# Minibinder variants against a 6-phosphogluconolactonase

The target was a 6-phosphogluconolactonase from unclassified Candidatus Peregrinibacteria, possibly a single domain of it: MVLKTFQNVPIFINETINFIVELSKTEKISRIGLSGGTTPKPIYEKLARNTEINFRNIEFYQVDERYIDKNHPDSNYKMIFESLIAPIAPKLKEFYYFDTTLEITDCLEKYEKILKQIPQQSFDLIILGIGKDGHTASLFPNSKMLAETEKLTAHTQTQKFAVKDRLTITFPMIMKSKNLLLLLQGKDKKKTLDAFLNSNKTTNEFPAKKLLEHNNLQVFYCEA

The starting design was a 64-residue minibinder: MRLRSDDPLVRLIEEARRQGRSDPATRTAAGRRAFARAMLARQPDFEGQDPDDIILAVEYWLRQ

Predicted starting complex, target first:
Amino acid sequence: MVLKTFQNVPIFINETINFIVELSKTEKISRIGLSGGTTPKPIYEKLARNTEINFRNIEFYQVDERYIDKNHPDSNYKMIFESLIAPIAPKLKEFYYFDTTLEITDCLEKYEKILKQIPQQSFDLIILGIGKDGHTASLFPNSKMLAETEKLTAHTQTQKFAVKDRLTITFPMIMKSKNLLLLLQGKDKKKTLDAFLNSNKTTNEFPAKKLLEHNNLQVFYCEA
Amino acid sequence: MRLRSDDPLVRLIEEARRQGRSDPATRTAAGRRAFARAMLARQPDFEGQDPDDIILAVEYWLRQ
């Protein structure tokens, strides 16, 4: 595990972009998983303007989604599409996402088929965050889906955050990724970072702790 | 679901920018979306892709 801490937002964004660019040069990145949230949004916006990455070779995949209309302000699709996908659309290979127009079971089955076509079911990079309760993606504390060993997608629920029904990739999918980039931002995430690194909480109590078992985890924390 | 960038999408974006450069309708968000929808309606279907994704991509590039 590598931890980098940044004191200002511009440096945090630039160093995150530099990491992705350098990784693309050394590992021929072609498949990237994208989370939503306020932390990655400015990173996606700046990534979209990057001239060193050859987007024609890159397939982007949604990590998780709120089960809501994709045009709703709370949709991860909406944020990712506007900040990254639309700006790079003429030079992108593909963008895959959860089809929330379908019933939940059908939505998950459709996305599972897409993910199963990926060689070794392995992304090259996944960009993740941590919630204050320790969730990552939409894998919440005490969810039965934390124990999933085979399925690549799951339906989960949260009582603490907007939109109860969530669609997510699972730990079998996340842990097969070649690289994990975990982003935290703000003073209000300092206790979350401490609990992630130093607490004795289980994966059931703090799901993001599973990521510490990964051999290629990068953790970028911006104090501002 | 997916958005795929290929020659039809690239050509549609380029043509929409060319035609929209001088069209006053593209000065507003609503006008750009209507223009993008009209441009898509004159094309063969983008097989396996949501028309709204194509419209949103074209709308974005009309602003640029």

The site combined an exposed target strand around Phe95 and Tyr97, a helical stretch from Tyr77 to Ala89, and loops carrying Lys70 and Pro90. The binder's first strand paired with the target strand, its third helix lay against the helical stretch, and its first helix touched Pro90.

Every structure and binding outcome here was predicted, not measured. Each variant was built on the baseline, the best design up to that point.

## The third helix and the paired strand

L56I was predicted to be neutral for binding, and the baseline stood. In the binder's third helix, both leucine and isoleucine rested against target Phe81, so this hydrophobic contact apparently tolerated either branching pattern.

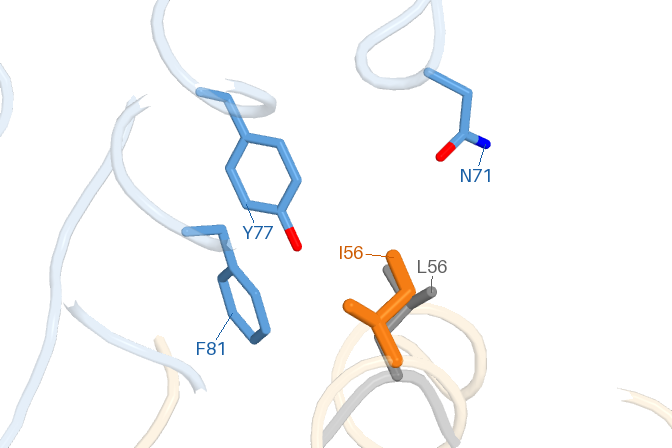
L56I near target Asn71, Tyr77 and Phe81, with the old side chain gray, the new one orange and target residues blue. These views use one predicted model apiece and draw its polar contacts as dashes; the text follows the consensus of the predictions, so the two can differ.

Y60V gave a far worse predicted interface than the baseline, with no reliable placement of the binder. Tyr60, a turn further along the helix, had covered target Ala86 and Pro87. Aromatic rings stack well on proline, and valine probably lacked the necessary reach and flat face.

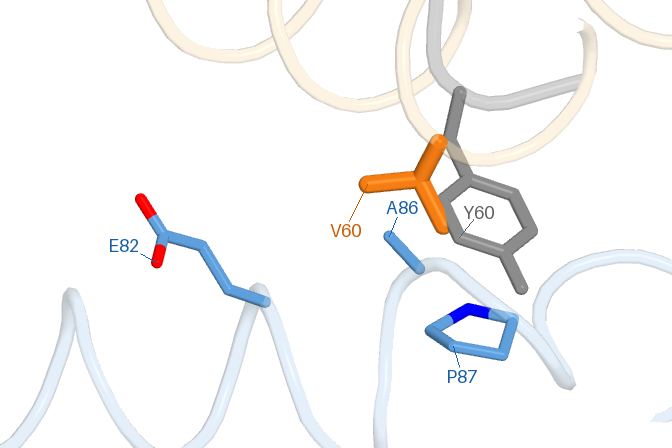
Y60V beside target Glu82, Ala86 and Pro87.

With R2E/S5A, predicted affinity worsened sharply and no dependable complex emerged. Binder Arg2 had formed a salt bridge with target Glu94 and lain against Tyr96. Ser5, in the loop after the strand, had hydrogen-bonded to the target backbone at Ala89, Pro90 and Leu92. Charge repulsion and a missing hydroxyl were both plausible causes, but could not be separated.

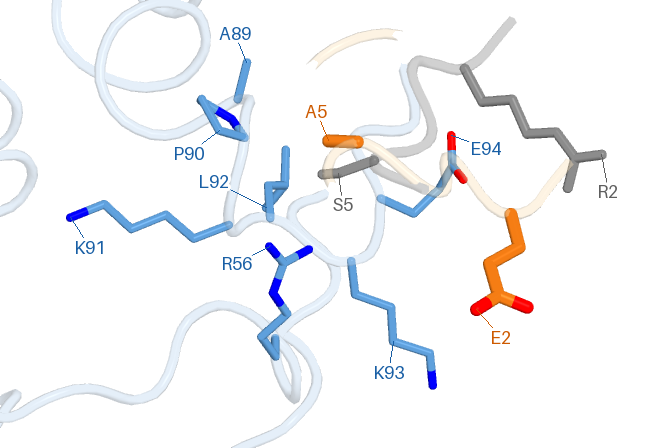
R2E/S5A near target Ala89, Pro90, Leu92 and Glu94.

## Around target Phe81

Under L3F, predicted affinity rose substantially, making this the new baseline. Leucine in the binder's strand had packed only against target Phe81, whereas phenylalanine also reached Ile85, Ala89 and Leu92 and kept the backbone bond to Phe95. Filling this hydrophobic pocket apparently outweighed binder Ser5 losing its bonds to target Pro90 and Leu92.

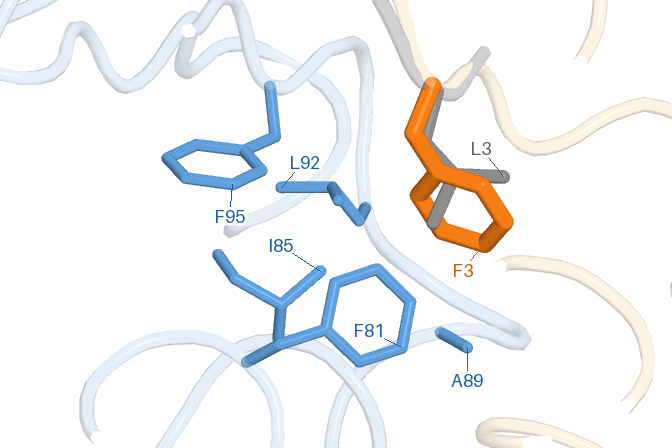
L3F among target Phe81, Ile85, Ala89, Leu92 and Phe95.

D45R/L56R was predicted to favor binding, and both mutations entered the baseline. Binder Arg56 kept leucine's contacts with target Tyr77 and Phe81, adding a hydrogen bond to Asn71 and a salt bridge to Glu82, despite the nearby positive charge of Lys78. Loop position 45 had no lasting target contact before or after. The contacts pointed toward Arg56, but neither mutation was tested alone.

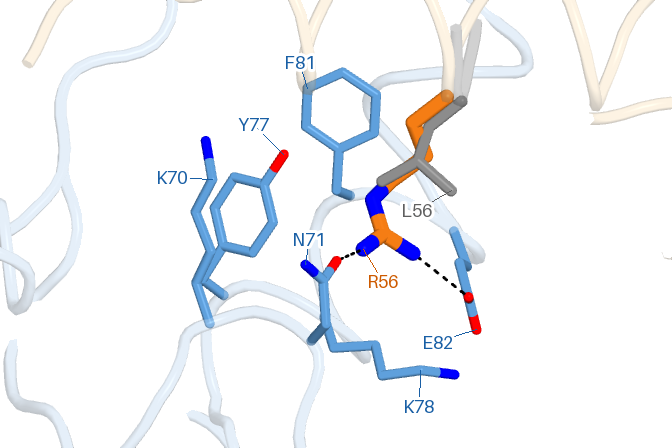
The L56R mutation of this pair near target Asn71, Tyr77, Lys78, Phe81 and Glu82.

For F3W, the modelled interface fell far below the baseline. Tryptophan touched the same pocket residues as phenylalanine, while binder Asp53 stopped packing against target Tyr97. The larger ring may have nudged the partners out of alignment, though the contacts hardly explained so large a drop.

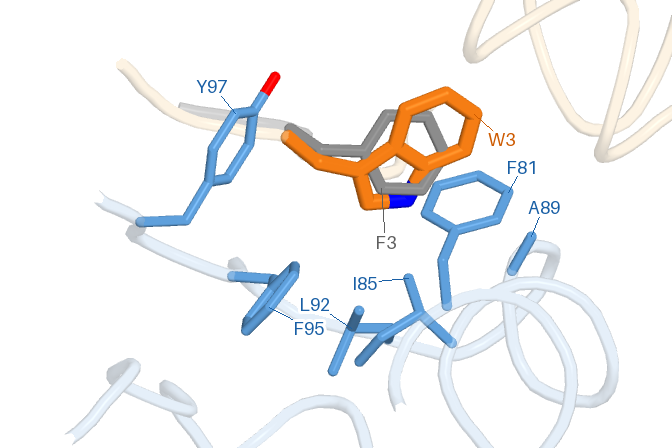
F3W among target Phe81, Ile85, Leu92, Phe95 and Tyr97.

R56Q roughly maintained predicted affinity, so arginine stayed. Glutamine gave up the links to target Asn71 and Glu82, but still touched Phe81 and hydrogen-bonded to Tyr77. Meanwhile, binder Asp52 engaged target Lys70 and Asn71, possibly compensating. The Glu82 salt bridge therefore appeared dispensable.

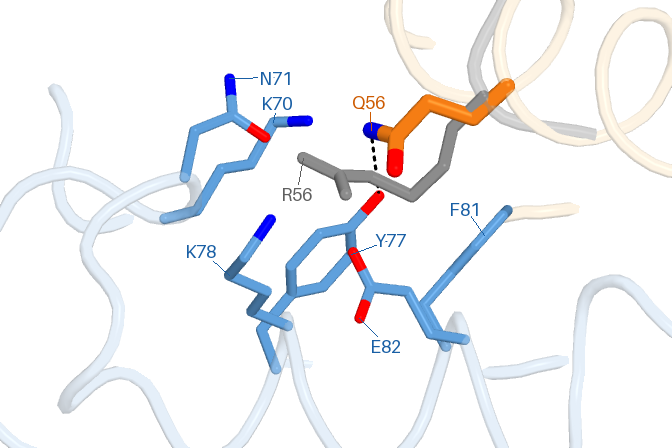
R56Q near target Lys70, Asn71, Tyr77, Phe81 and Glu82.

## The Pro90 loop and the strand's end

Under S5H, predicted affinity went down. Histidine contacted the target's own Arg56 and bonded to the backbone of Pro90, but lost serine's hydrogen bond to Ala89 and its packing on Leu92. A bulky ring seemed a poor substitute for a small hydroxyl tucked against the target backbone.

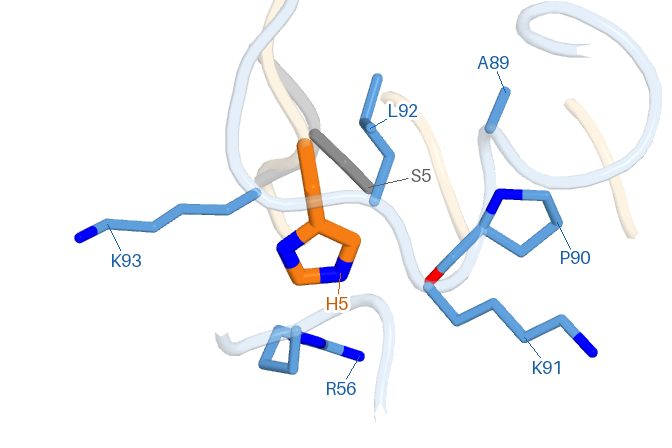
S5H near target Arg56, Ala89, Pro90 and Leu92.

I13V had little predicted effect on binding and was not adopted. Isoleucine in the binder's first helix had touched target Ala89 and Pro90, while the shorter valine reached only Pro90. The extra contact apparently contributed little.

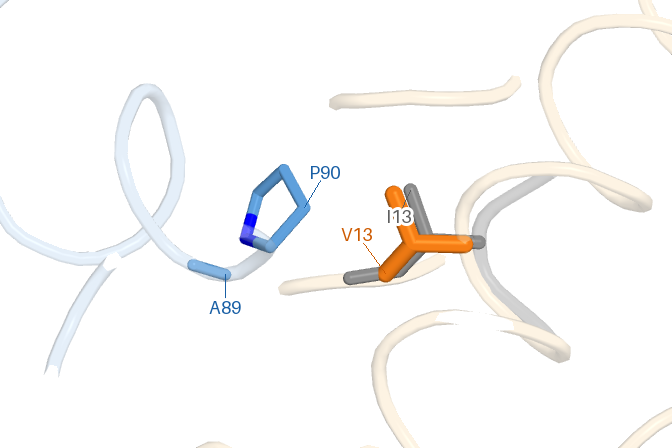
I13V beside target Ala89 and Pro90.

S5T yielded a better predicted interface than the baseline and replaced it. Threonine preserved the hydrogen bond to the backbone of target Ala89 and the main-chain pairing with Lys93. It traded packing on Leu92 for packing on Ala89 and Pro90, and its backbone bonded to target Arg56. The added methyl group probably filled space without sacrificing the hydroxyl's role.

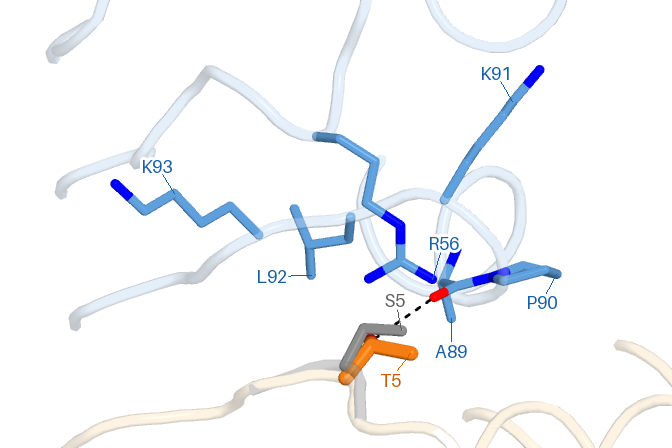
S5T near target Arg56, Ala89, Pro90 and Lys93.

With M1F, predicted affinity worsened. At the start of the binder's strand, phenylalanine retained methionine's backbone bond to target Tyr97 and its packing on Tyr97 and Asp99, and also reached Lys110. These contacts did not explain the decline, though flexible methionine may have suited this partly charged surface better.

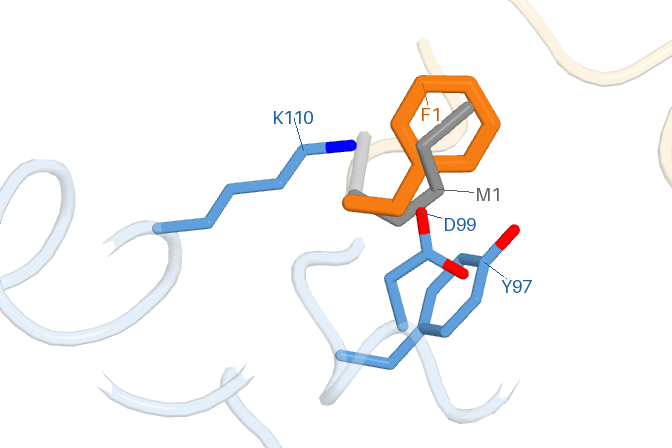
M1F beside target Tyr97, Asp99 and Lys110.

## The Tyr77–Phe81 face and its surroundings

Under D53V, predicted affinity dropped steeply, and the binder could not be placed with confidence. Asp53, in its third helix, had formed a salt bridge with target Lys70 and hydrogen bonds with Tyr77 and Tyr97. Valine could supply none of these, probably leaving those polar groups without a partner.

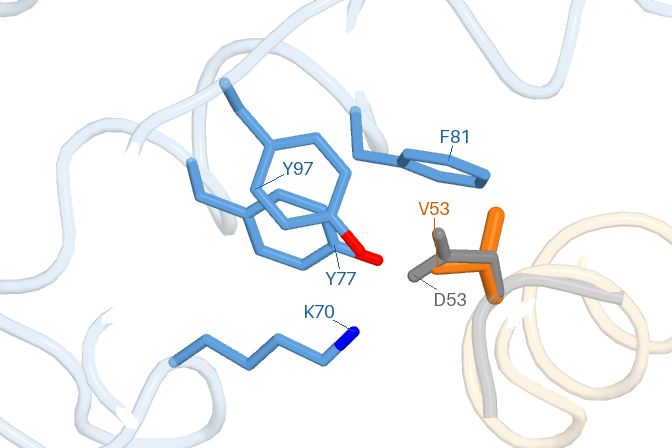
D53V laid onto the earlier design's pose, near target Lys70, Tyr77, Phe81 and Tyr97.

The reversion F3L was predicted to be strongly unfavorable for binding. Leucine again packed only against target Phe81, abandoning Ile85, Ala89 and Leu92. Together with the tryptophan result, this suggested a pocket that leucine underfilled and phenylalanine matched.

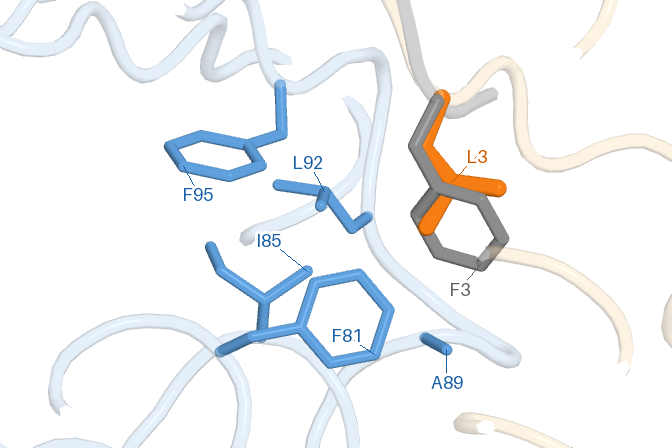
F3L among target Phe81, Ile85, Ala89 and Leu92.

R56G left the computed interface far worse than the baseline. Glycine only grazed target Phe81 and Ala86, losing arginine's packing and polar bonds, and binder Ala57 also lost touch with Phe81. Leucine, isoleucine, arginine and glutamine had all covered that ring, so side-chain bulk seemed the shared requirement. Glycine may also have loosened the helix.

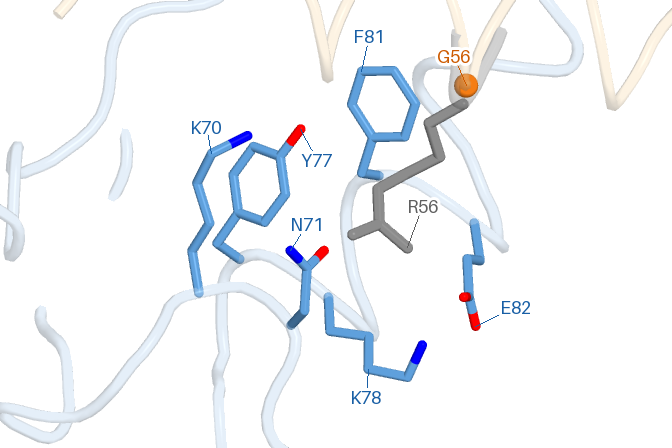
R56G near target Asn71, Tyr77, Phe81 and Glu82.

With D53Y, predicted affinity worsened greatly, and no credible bound arrangement was found. Tyrosine offered a hydroxyl, but lacked the charge to pair with target Lys70 and was probably too large to sit between Tyr77 and Tyr97. Like valine, it apparently could not replace a compact carboxylate.

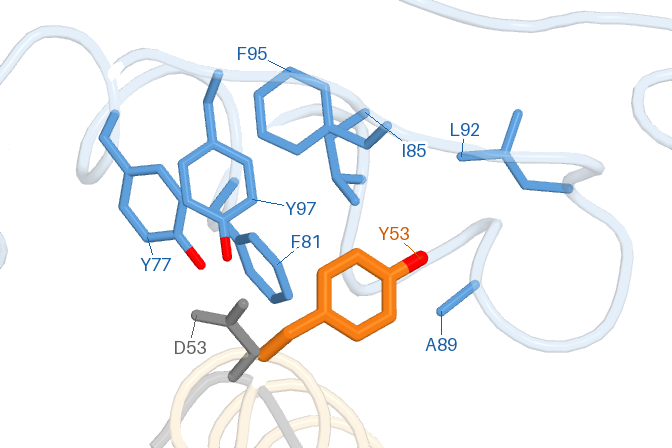
D53Y near target Tyr77, Phe81, Phe95 and Tyr97.

## The edges of the site

Under W61D, predicted affinity fell sharply and the binder's position became uncertain. Trp61, late in the third helix, had lain across target Pro87 and Pro90 while donating a hydrogen bond to the backbone of Ala86. Aspartate offered neither the ring nor the donor, which probably accounted for the loss.

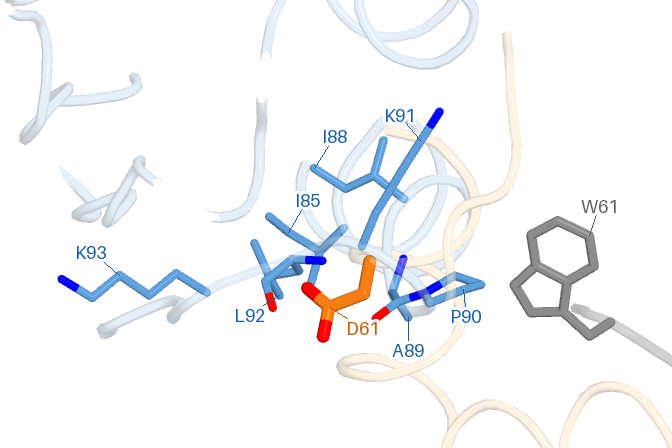
W61D laid onto the earlier design's pose, near target Ile85, Ala89 and Pro90.

P8R was predicted to favor binding and became the baseline. Neither residue at this position in the binder's first helix made a persistent target contact, so the interface offered no explanation. An indirect effect on helix shape or overall charge was possible.

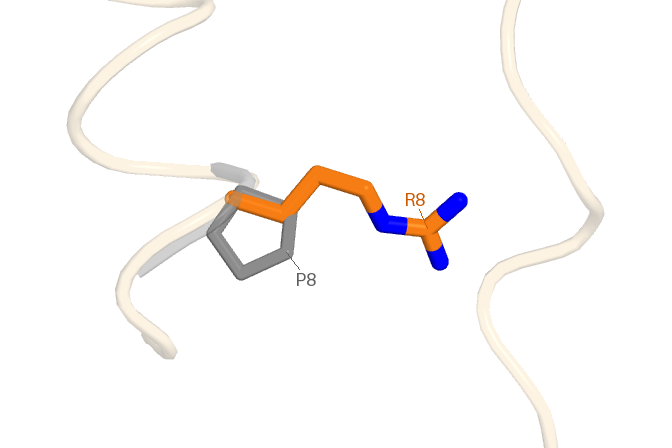
P8R, with no target residue close enough to be drawn.

## What the target wanted

The best design carried L3F/S5T/P8R/D45R/L56R and was predicted to bind far better than the starting design: MRFRTDDRLVRLIEEARRQGRSDPATRTAAGRRAFARAMLARQPRFEGQDPDDIIRAVEYWLRQ

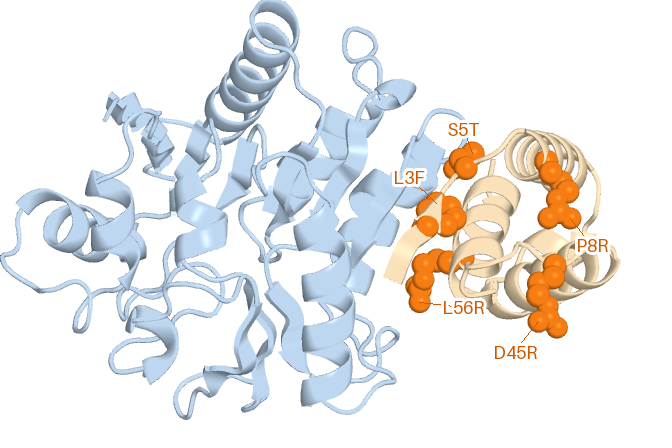
The final complex, with the target pale blue, the binder pale orange and the side chains that differ from the start as orange spheres.

The predictions favored a binder strand paired with the target backbone at Lys93, Phe95 and Tyr97, with phenylalanine at position 3 filling the pocket beside target Phe81. Threonine was preferred at position 5, offering a small hydroxyl and a methyl group to target Ala89 and Pro90. Binder Arg2 complemented target Glu94, although its contribution was never isolated.

On the third helix, the models favored aspartate at 53 for target Lys70, Tyr77 and Tyr97, and the aromatic Tyr60 and Trp61 over the target's Ala86–Pro90 stretch. Binder position 56 needed enough side chain to cover target Phe81, with arginine and glutamine about equal, while position 13 accepted isoleucine or valine. Arginines at 8 and 45 were retained without any evident interface role.

The predictions argued against leucine or tryptophan at binder position 3, histidine at 5, phenylalanine at 1, valine or tyrosine at 53, glycine at 56, and swapping the rings at 60 and 61 for short side chains.